User: The target is an acidic leucine-rich nuclear phosphoprotein 32 family member, with this sequence: MANVELSSLAQLPSLNKLRKLELSDNIISGGLEVLAEKCPNLTYLNLSGNKIKDLSTVEALQNLKNLKSLDLFNCEITNLEDYRESIFELLQQITYLDGFDQEDNEAPDSEEEDDEGSYSKYS

The starting design is an 89-residue minibinder: QLSLAERLMRRMIENIREIARRNNGEPETITVPLLADQEITDEMIDEALRRIARSAGGSEKERRRLRRYYLSLLRYRRRRRRARRRRRQ

Co-folded model of the target and the binder:
Amino acid sequence: MANVELSSLAQLPSLNKLRKLELSDNIISGGLEVLAEKCPNLTYLNLSGNKIKDLSTVEALQNLKNLKSLDLFNCEITNLEDYRESIFELLQQITYLDGFDQEDNEAPDSEEEDDEGSYSKYS
Amino acid sequence: QLSLAERLMRRMIENIREIARRNNGEPETITVPLLADQEITDEMIDEALRRIARSAGGSEKERRRLRRYYLSLLRYRRRRRRARRRRRQ
Repeated sequence: MANVELSSLAQLPSLNKLRKLELSDNIISGGLEVLAEKCPNLTYLNLSGNKIKDLSTVEALQNLKNLKSLDLFNCEITNLEDYRESIFELLQQITYLDGFDQEDNEAPDSEEEDDEGSYSKYS
Repeated sequence: QLSLAERLMRRMIENIREIARRNNGEPETITVPLLADQEITDEMIDEALRRIARSAGGSEKERRRLRRYYLSLLRYRRRRRRARRRRRQ
């Protein structure tokens, strides 16, 4: 357990309205229990390119009851044998892992929802 | 002197706090890159395709894994490029 991550993550404000969190290409290796506490209503969490190594580290994400999509692409944990099966068994609330569900269907592309002014508002 | 990891972690937290402060209406989405974006190059895509081609004699489980990896690279690059098109700031 990395004490530095727990103490640093404790400084996060409570973000109760936060639904999507993009933390790709950071250096997160643990402390996910604090992240889940501060951002309890996440539906999408992108940890791609971080330092997550094993299942015990992601176990805390079980506390994110609304989590639908998790991205761990380019983390060491993806090198585990039976990685996808293990994650879906551990995190039964998620539908998508690394952009795909258990039947290899790609998640809907919702990137256009990130642009708040992209309504087709037209006269 | 703080370790590199401690400095980077603190910087990530400060970025999240700043974004939350700017969006006093409680943001629904936060994006925090820590280091310069890693670019998914055409060479990486081509290598993923070559691995799929080389797996023709392998198990179907391995071929599906390689195909997902290739599609994940494309998806990741597409999403990063869309994020960058948030021009200006």

How does it sit on the target?

Expert: It uses three surfaces. On the binder's first helix, M9, M12, I13 and I16 cover a largely hydrophobic patch that includes target L9, L12, L23 and I28. Binder residues 28 to 32 pair, backbone to backbone, with the target's R19 to E22. The binder's third helix gathers Y69, S72, L73 and Y76 around target F73, while its arginines reach acidic side chains nearby. All structures and outcomes here are computed, with no affinity measurement behind them.

User: What does A5R do to the binder?

Expert: Predicted binding is essentially unchanged. In the first helix, A5 only grazes target I27. Arginine lies against I27, hydrogen bonds to its backbone and to target S29, and forms a salt bridge with target E5. These additions bring no clear benefit, perhaps because exposed polar groups are about as well served by water. The starting design remains the reference.

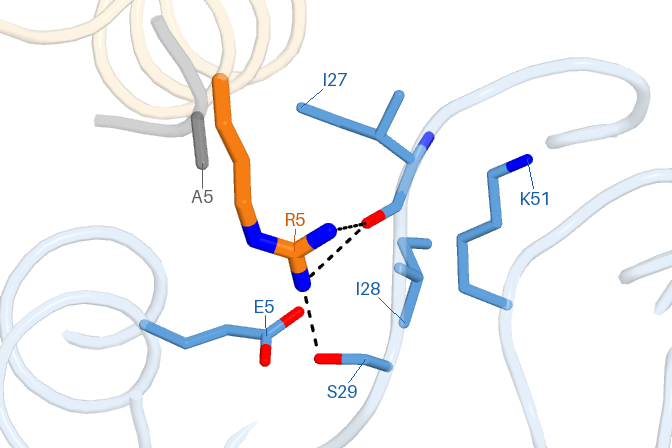
A5R near target E5, I27 and S29, with the old side chain gray, the new one orange and target residues blue. The close-ups each come from a single predicted structure, whose polar contacts are dashed; the text counts only contacts that most of the models share.

User: What about T31I+R86L?

Expert: This variant outperforms the reference in silico. Strand position 31 rests against target E22 with either residue, but isoleucine offers more nonpolar surface and suits a strand well. In the third helix, R86 has no lasting contact, and leucine only brushes target Y122. This comparison alone cannot divide the credit. Both edits are carried forward in the new reference.

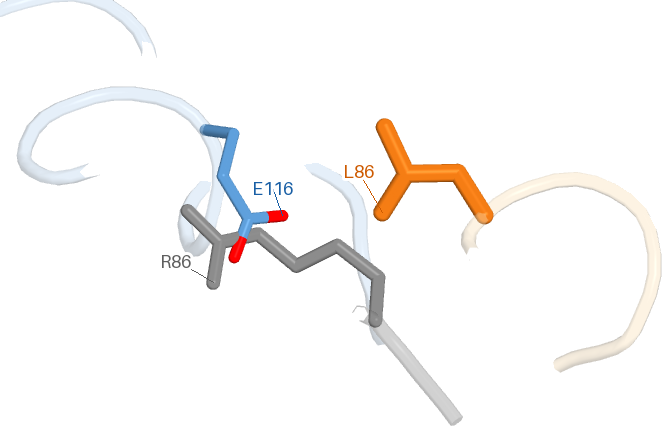
R86L near target E116, with the old binder laid onto the new pose.

User: How does Y76W fare?

Expert: It comes out behind in the prediction. The reference's Y76, in the third helix, packs against target D25, S48 and F73 and hydrogen bonds to D25 and N74. Tryptophan keeps the packing and adds target G49, but makes neither hydrogen bond. The tyrosine hydroxyl seems to be worth more here than a larger ring.

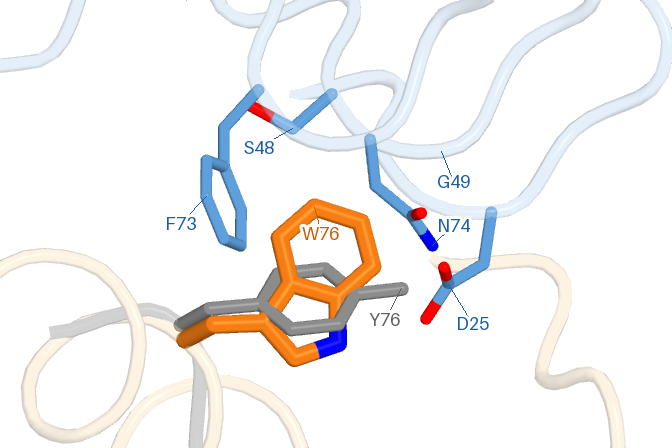
Y76W among target D25, S48, G49, F73 and N74.

User: And L8R, in the first helix?

Expert: Predicted binding is weaker. L8 lies against target I27. Arginine keeps that contact and adds a hydrogen bond to the backbone of target D25, yet this does not pay off. A plausible reading is that I27 is better matched by a compact hydrophobic neighbour than by a long, charged one.

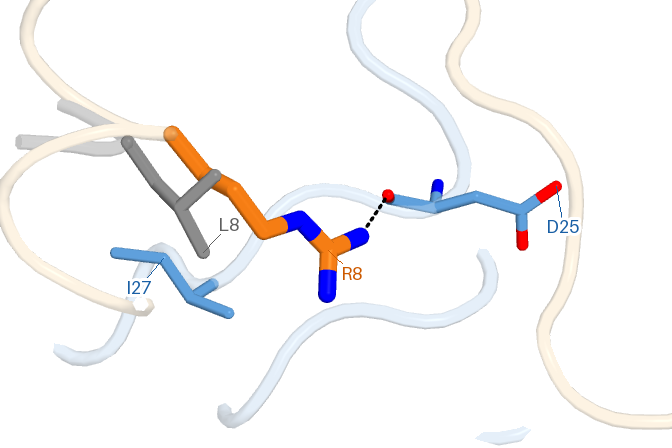
L8R beside target D25 and I27.

User: What happens with L73Y?

Expert: It underperforms in silico by a wide margin. Both residues pack from the third helix against target F73, so the direct contact does not explain the drop. Elsewhere, binder V32 and L34 lose their contacts with target N26. The larger ring may shift how the binder's helix and loop settle together.

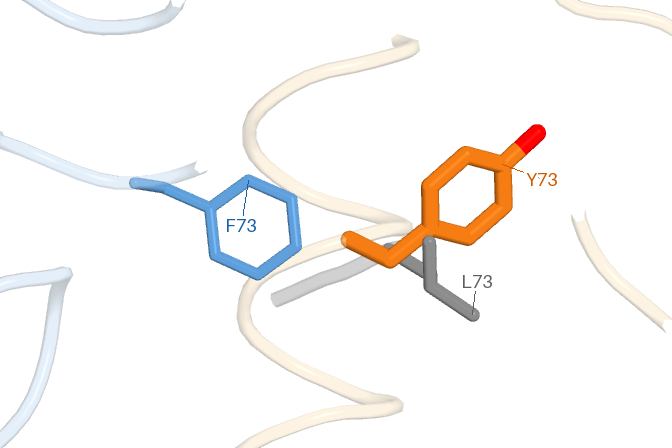
L73Y next to target F73.

User: What is the effect of E6I?

Expert: The variant falls behind the reference in the prediction. Glutamate and isoleucine both touch target V4 from the first helix, so the hydrophobic residue finds no new partner. Binder V32 and L34 again let go of target N26, though the contacts do not reveal why such a distant edit would cause that.

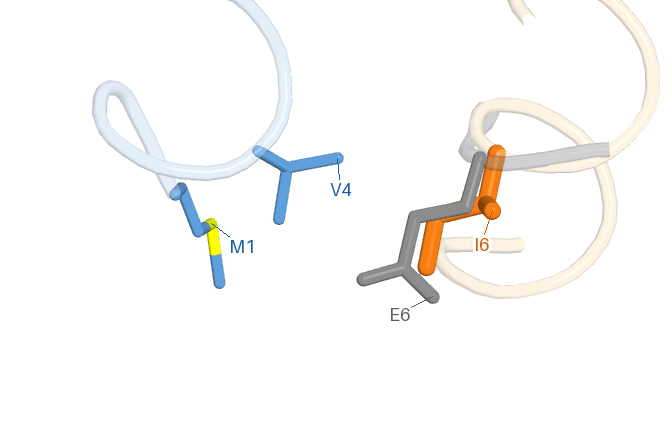
E6I near target M1 and V4.

User: How about S72I?

Expert: It comes out about level in the prediction. S72, in the third helix, touches target F73 and hydrogen bonds to the backbone of target D98. Isoleucine gives up that bond and packs against F73, D98 and F100. The extra packing may roughly offset the lost bond, and the reference keeps serine.

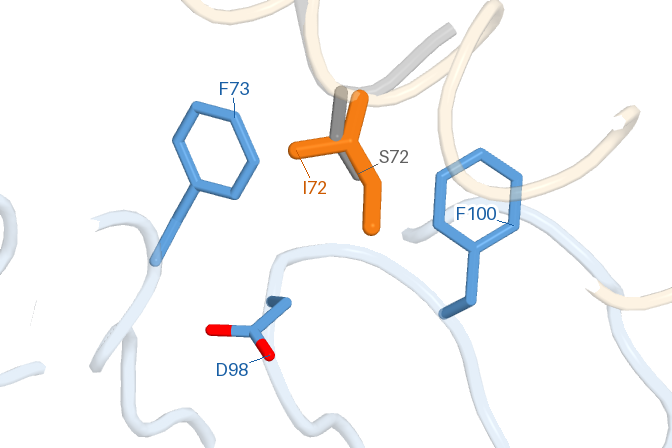
S72I among target F73, D98 and F100.

User: What does P33A do?

Expert: Predicted binding is far weaker. P33 sits in the loop just after the binder's strand, lightly touching target E22, S24 and N26. With alanine, the binder cannot be placed reliably, so there are no new contacts to interpret. Alanine may remove proline's backbone constraint while offering nothing in exchange.

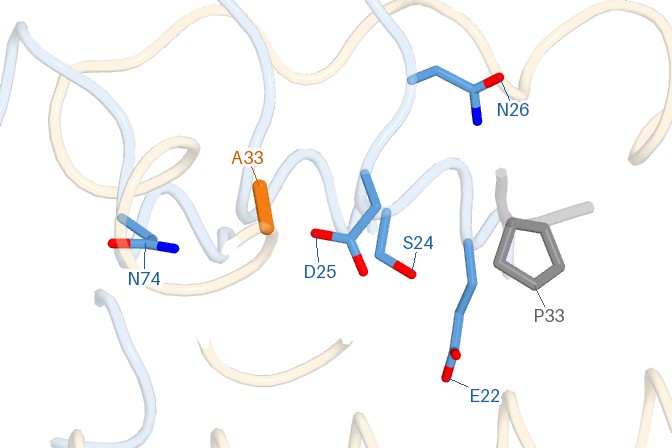
P33A near target E22, S24 and N26, with the variant laid onto the earlier design's pose.

User: And E26L+S72F together?

Expert: The pair comes out far behind in the prediction. In the reference, loop residue E26 lies against target K17, and S72 meets target F73 and D98. The variant has no trustworthy pose. Leucine removes a negative charge beside a lysine, and phenylalanine may be too bulky where isoleucine fits, but neither edit can be singled out.

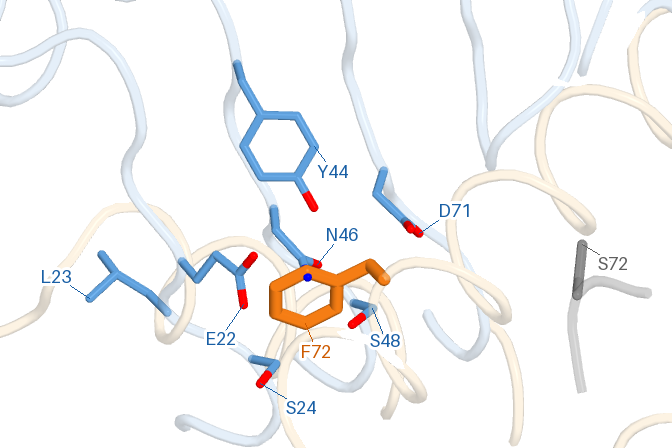
S72F with target E22, S24, Y44, N46, S48 and D71, the variant laid onto the earlier design's pose.

User: What about E26F+V32A?

Expert: This variant heavily underperforms in silico. Binder E26 normally touches target K17, while V32 makes backbone hydrogen bonds with target E22 and N26. The binder now adopts a different pose, in which neither new residue holds a contact. Alanine favors strands less than valine and could loosen the pairing, although the edit at 26 may be responsible too.

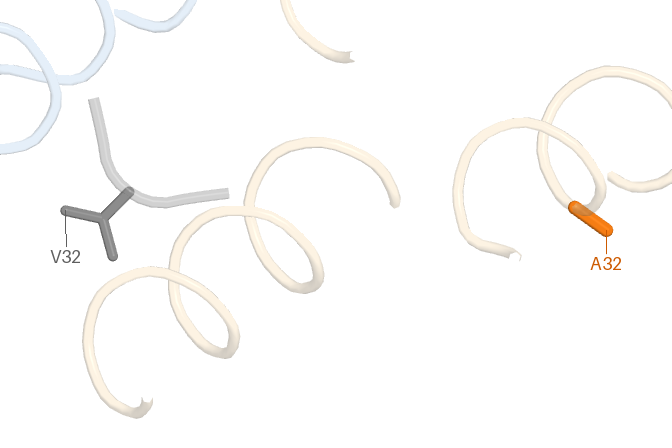
V32A, with the old binder laid onto the new pose and no target residue close enough to be drawn.

User: How does T29S+Y76R compare?

Expert: It binds more weakly in the prediction. On the binder's strand, T29 packs against target K20, which serine only skims. Arginine at 76 keeps target F73 and hydrogen bonds to S48, but loses the bonds to D25 and N74. That echoes Y76W and fits a preference for tyrosine, though the thinner contact at 29 could also contribute.

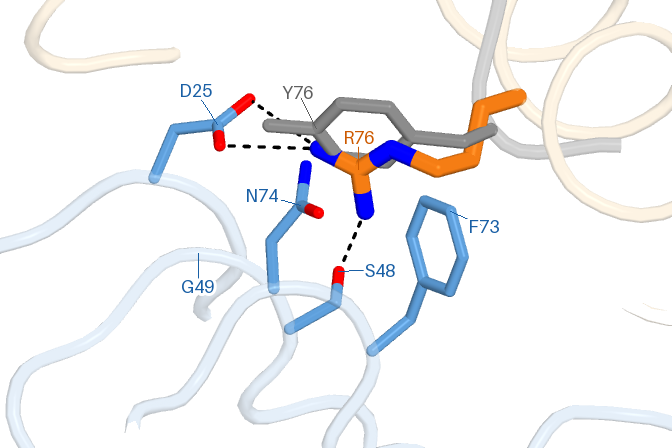
Y76R among target D25, S48, F73 and N74.

User: What happens with L34H?

Expert: It underperforms the reference in silico. Loop residue L34 makes a backbone hydrogen bond with target S24 and rests against N26. Histidine lies against target D25 instead, and binder V32 loses its bond to N26. Binder A36 gains a backbone bond with D25, so the loop appears to settle into another, less favorable arrangement.

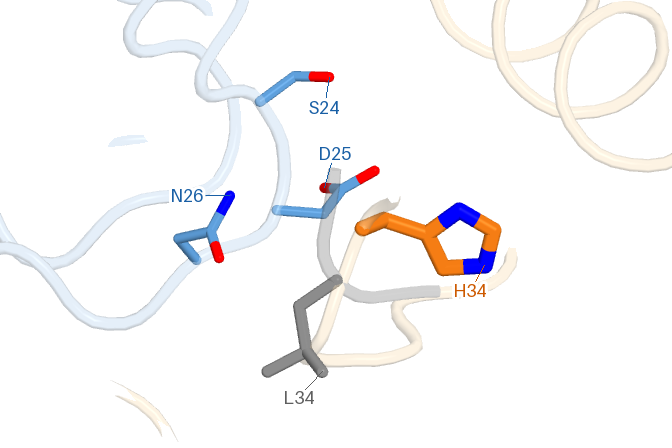
L34H beside target S24, D25 and N26.

User: And E28W+R80K?

Expert: Predicted binding is much weaker. Just before the strand, W28 keeps the backbone bonds that E28 makes with target R19 and K20. In the third helix, K80 keeps the salt bridge to target D25. Those contacts do not explain the loss. Removing a negative charge near two basic residues may matter, and the first helix sheds contacts with target V4, N26 and I27, but the edits cannot be separated.

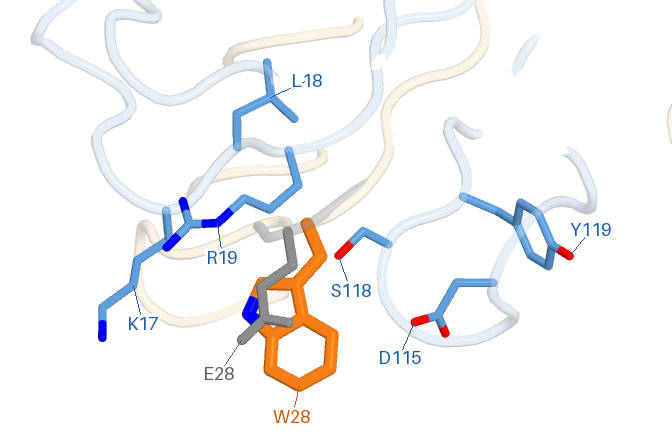
E28W near target K17, L18, R19 and Y119.

User: What does I31T do, with L86 left in place?

Expert: The variant comes out behind in the prediction. Threonine still touches target E22, while binder M9 loses target L9. Because this reverses only one of the two earlier edits, it shows that isoleucine at 31 contributes in its own right, possibly through better nonpolar packing or a steadier strand.

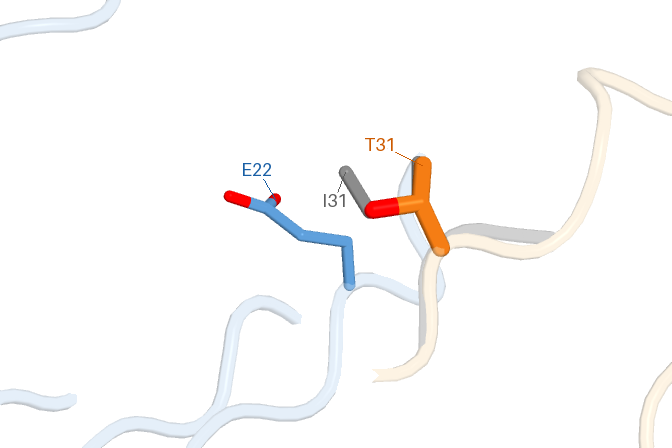
I31T against target E22.

User: How does I13H+R82H fare?

Expert: It trails far behind in silico. In the first helix, I13 nestles among target S8, L9, Q11 and L12. Histidine hydrogen bonds to the S8 backbone but loses L12. In the third helix, R82 forms a salt bridge with target E22, whereas histidine only grazes target D115. Poorer hydrophobic packing, the lost charge pair or both could account for the drop.

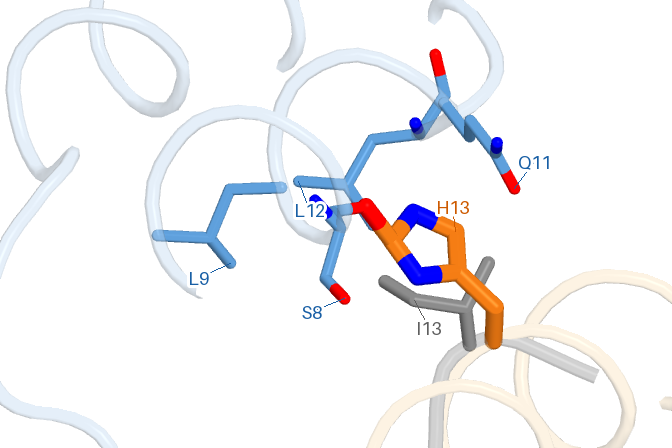
I13H among target S8, L9, Q11 and L12.

User: What about P33S?

Expert: Predicted binding is stronger. Where proline only brushes the target, serine hydrogen bonds to both the backbone and the side chain of target S24. Binder M9 also gains target I28, and binder I16 gains target L23. Since alanine fares so poorly here, removing proline is not enough, and the hydroxyl is the likely advantage. This variant becomes the reference.

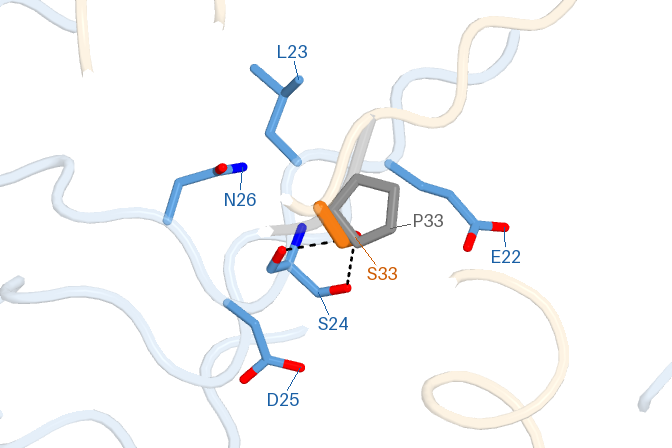
P33S beside target E22, S24, D25 and N26.

User: Which design is best overall?

Expert: The one carrying T31I+P33S+R86L. It far outperforms the starting design in silico, and its interface is modelled with confidence. Its sequence is: QLSLAERLMRRMIENIREIARRNNGEPETIIVSLLADQEITDEMIDEALRRIARSAGGSEKERRRLRRYYLSLLRYRRRRRRARRLRRQ

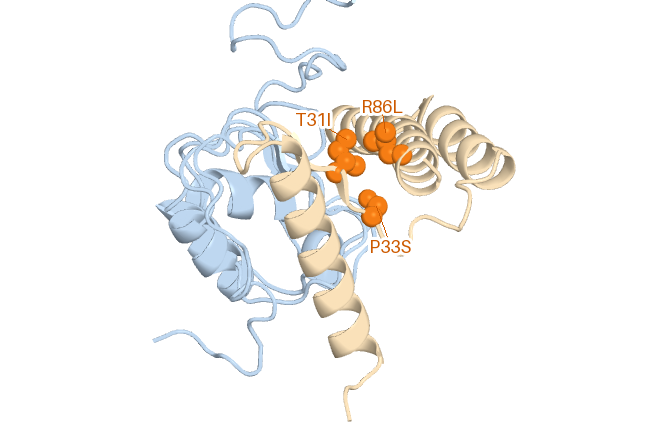
The whole final complex, with the target pale blue, the binder pale orange and the side chains that differ from the start as orange spheres.

User: So what does this target want from a binder?

Expert: The predictions favor a hydrophobic first helix, with L8 against target I27, and M9, M12, I13 and I16 covering the patch around target L9, L12, L23 and I28. They favor a strand paired with target K20 to E22, carrying the branched residues I30, I31 and V32. In the following loop, they prefer a small hydrogen-bonding serine at 33, facing target S24, and leucine over histidine at 34.

Around target F73, the preferred binder residues are leucine at 73 and tyrosine at 76, whose hydroxyl can reach target D25 and N74. Position 72 accepts serine or isoleucine. Binder arginines 68, 75, 78, 80 and 82 complement target D104, D71, D109, D25 and E22, respectively, though none is tested alone.

The predictions argue against larger rings at binder positions 73 and 76, arginine at 8, isoleucine at 6 and alanine at 33. Large hydrophobic replacements for binder E26 and E28, beside the target's basic residues, also look risky, although that evidence comes only from paired edits.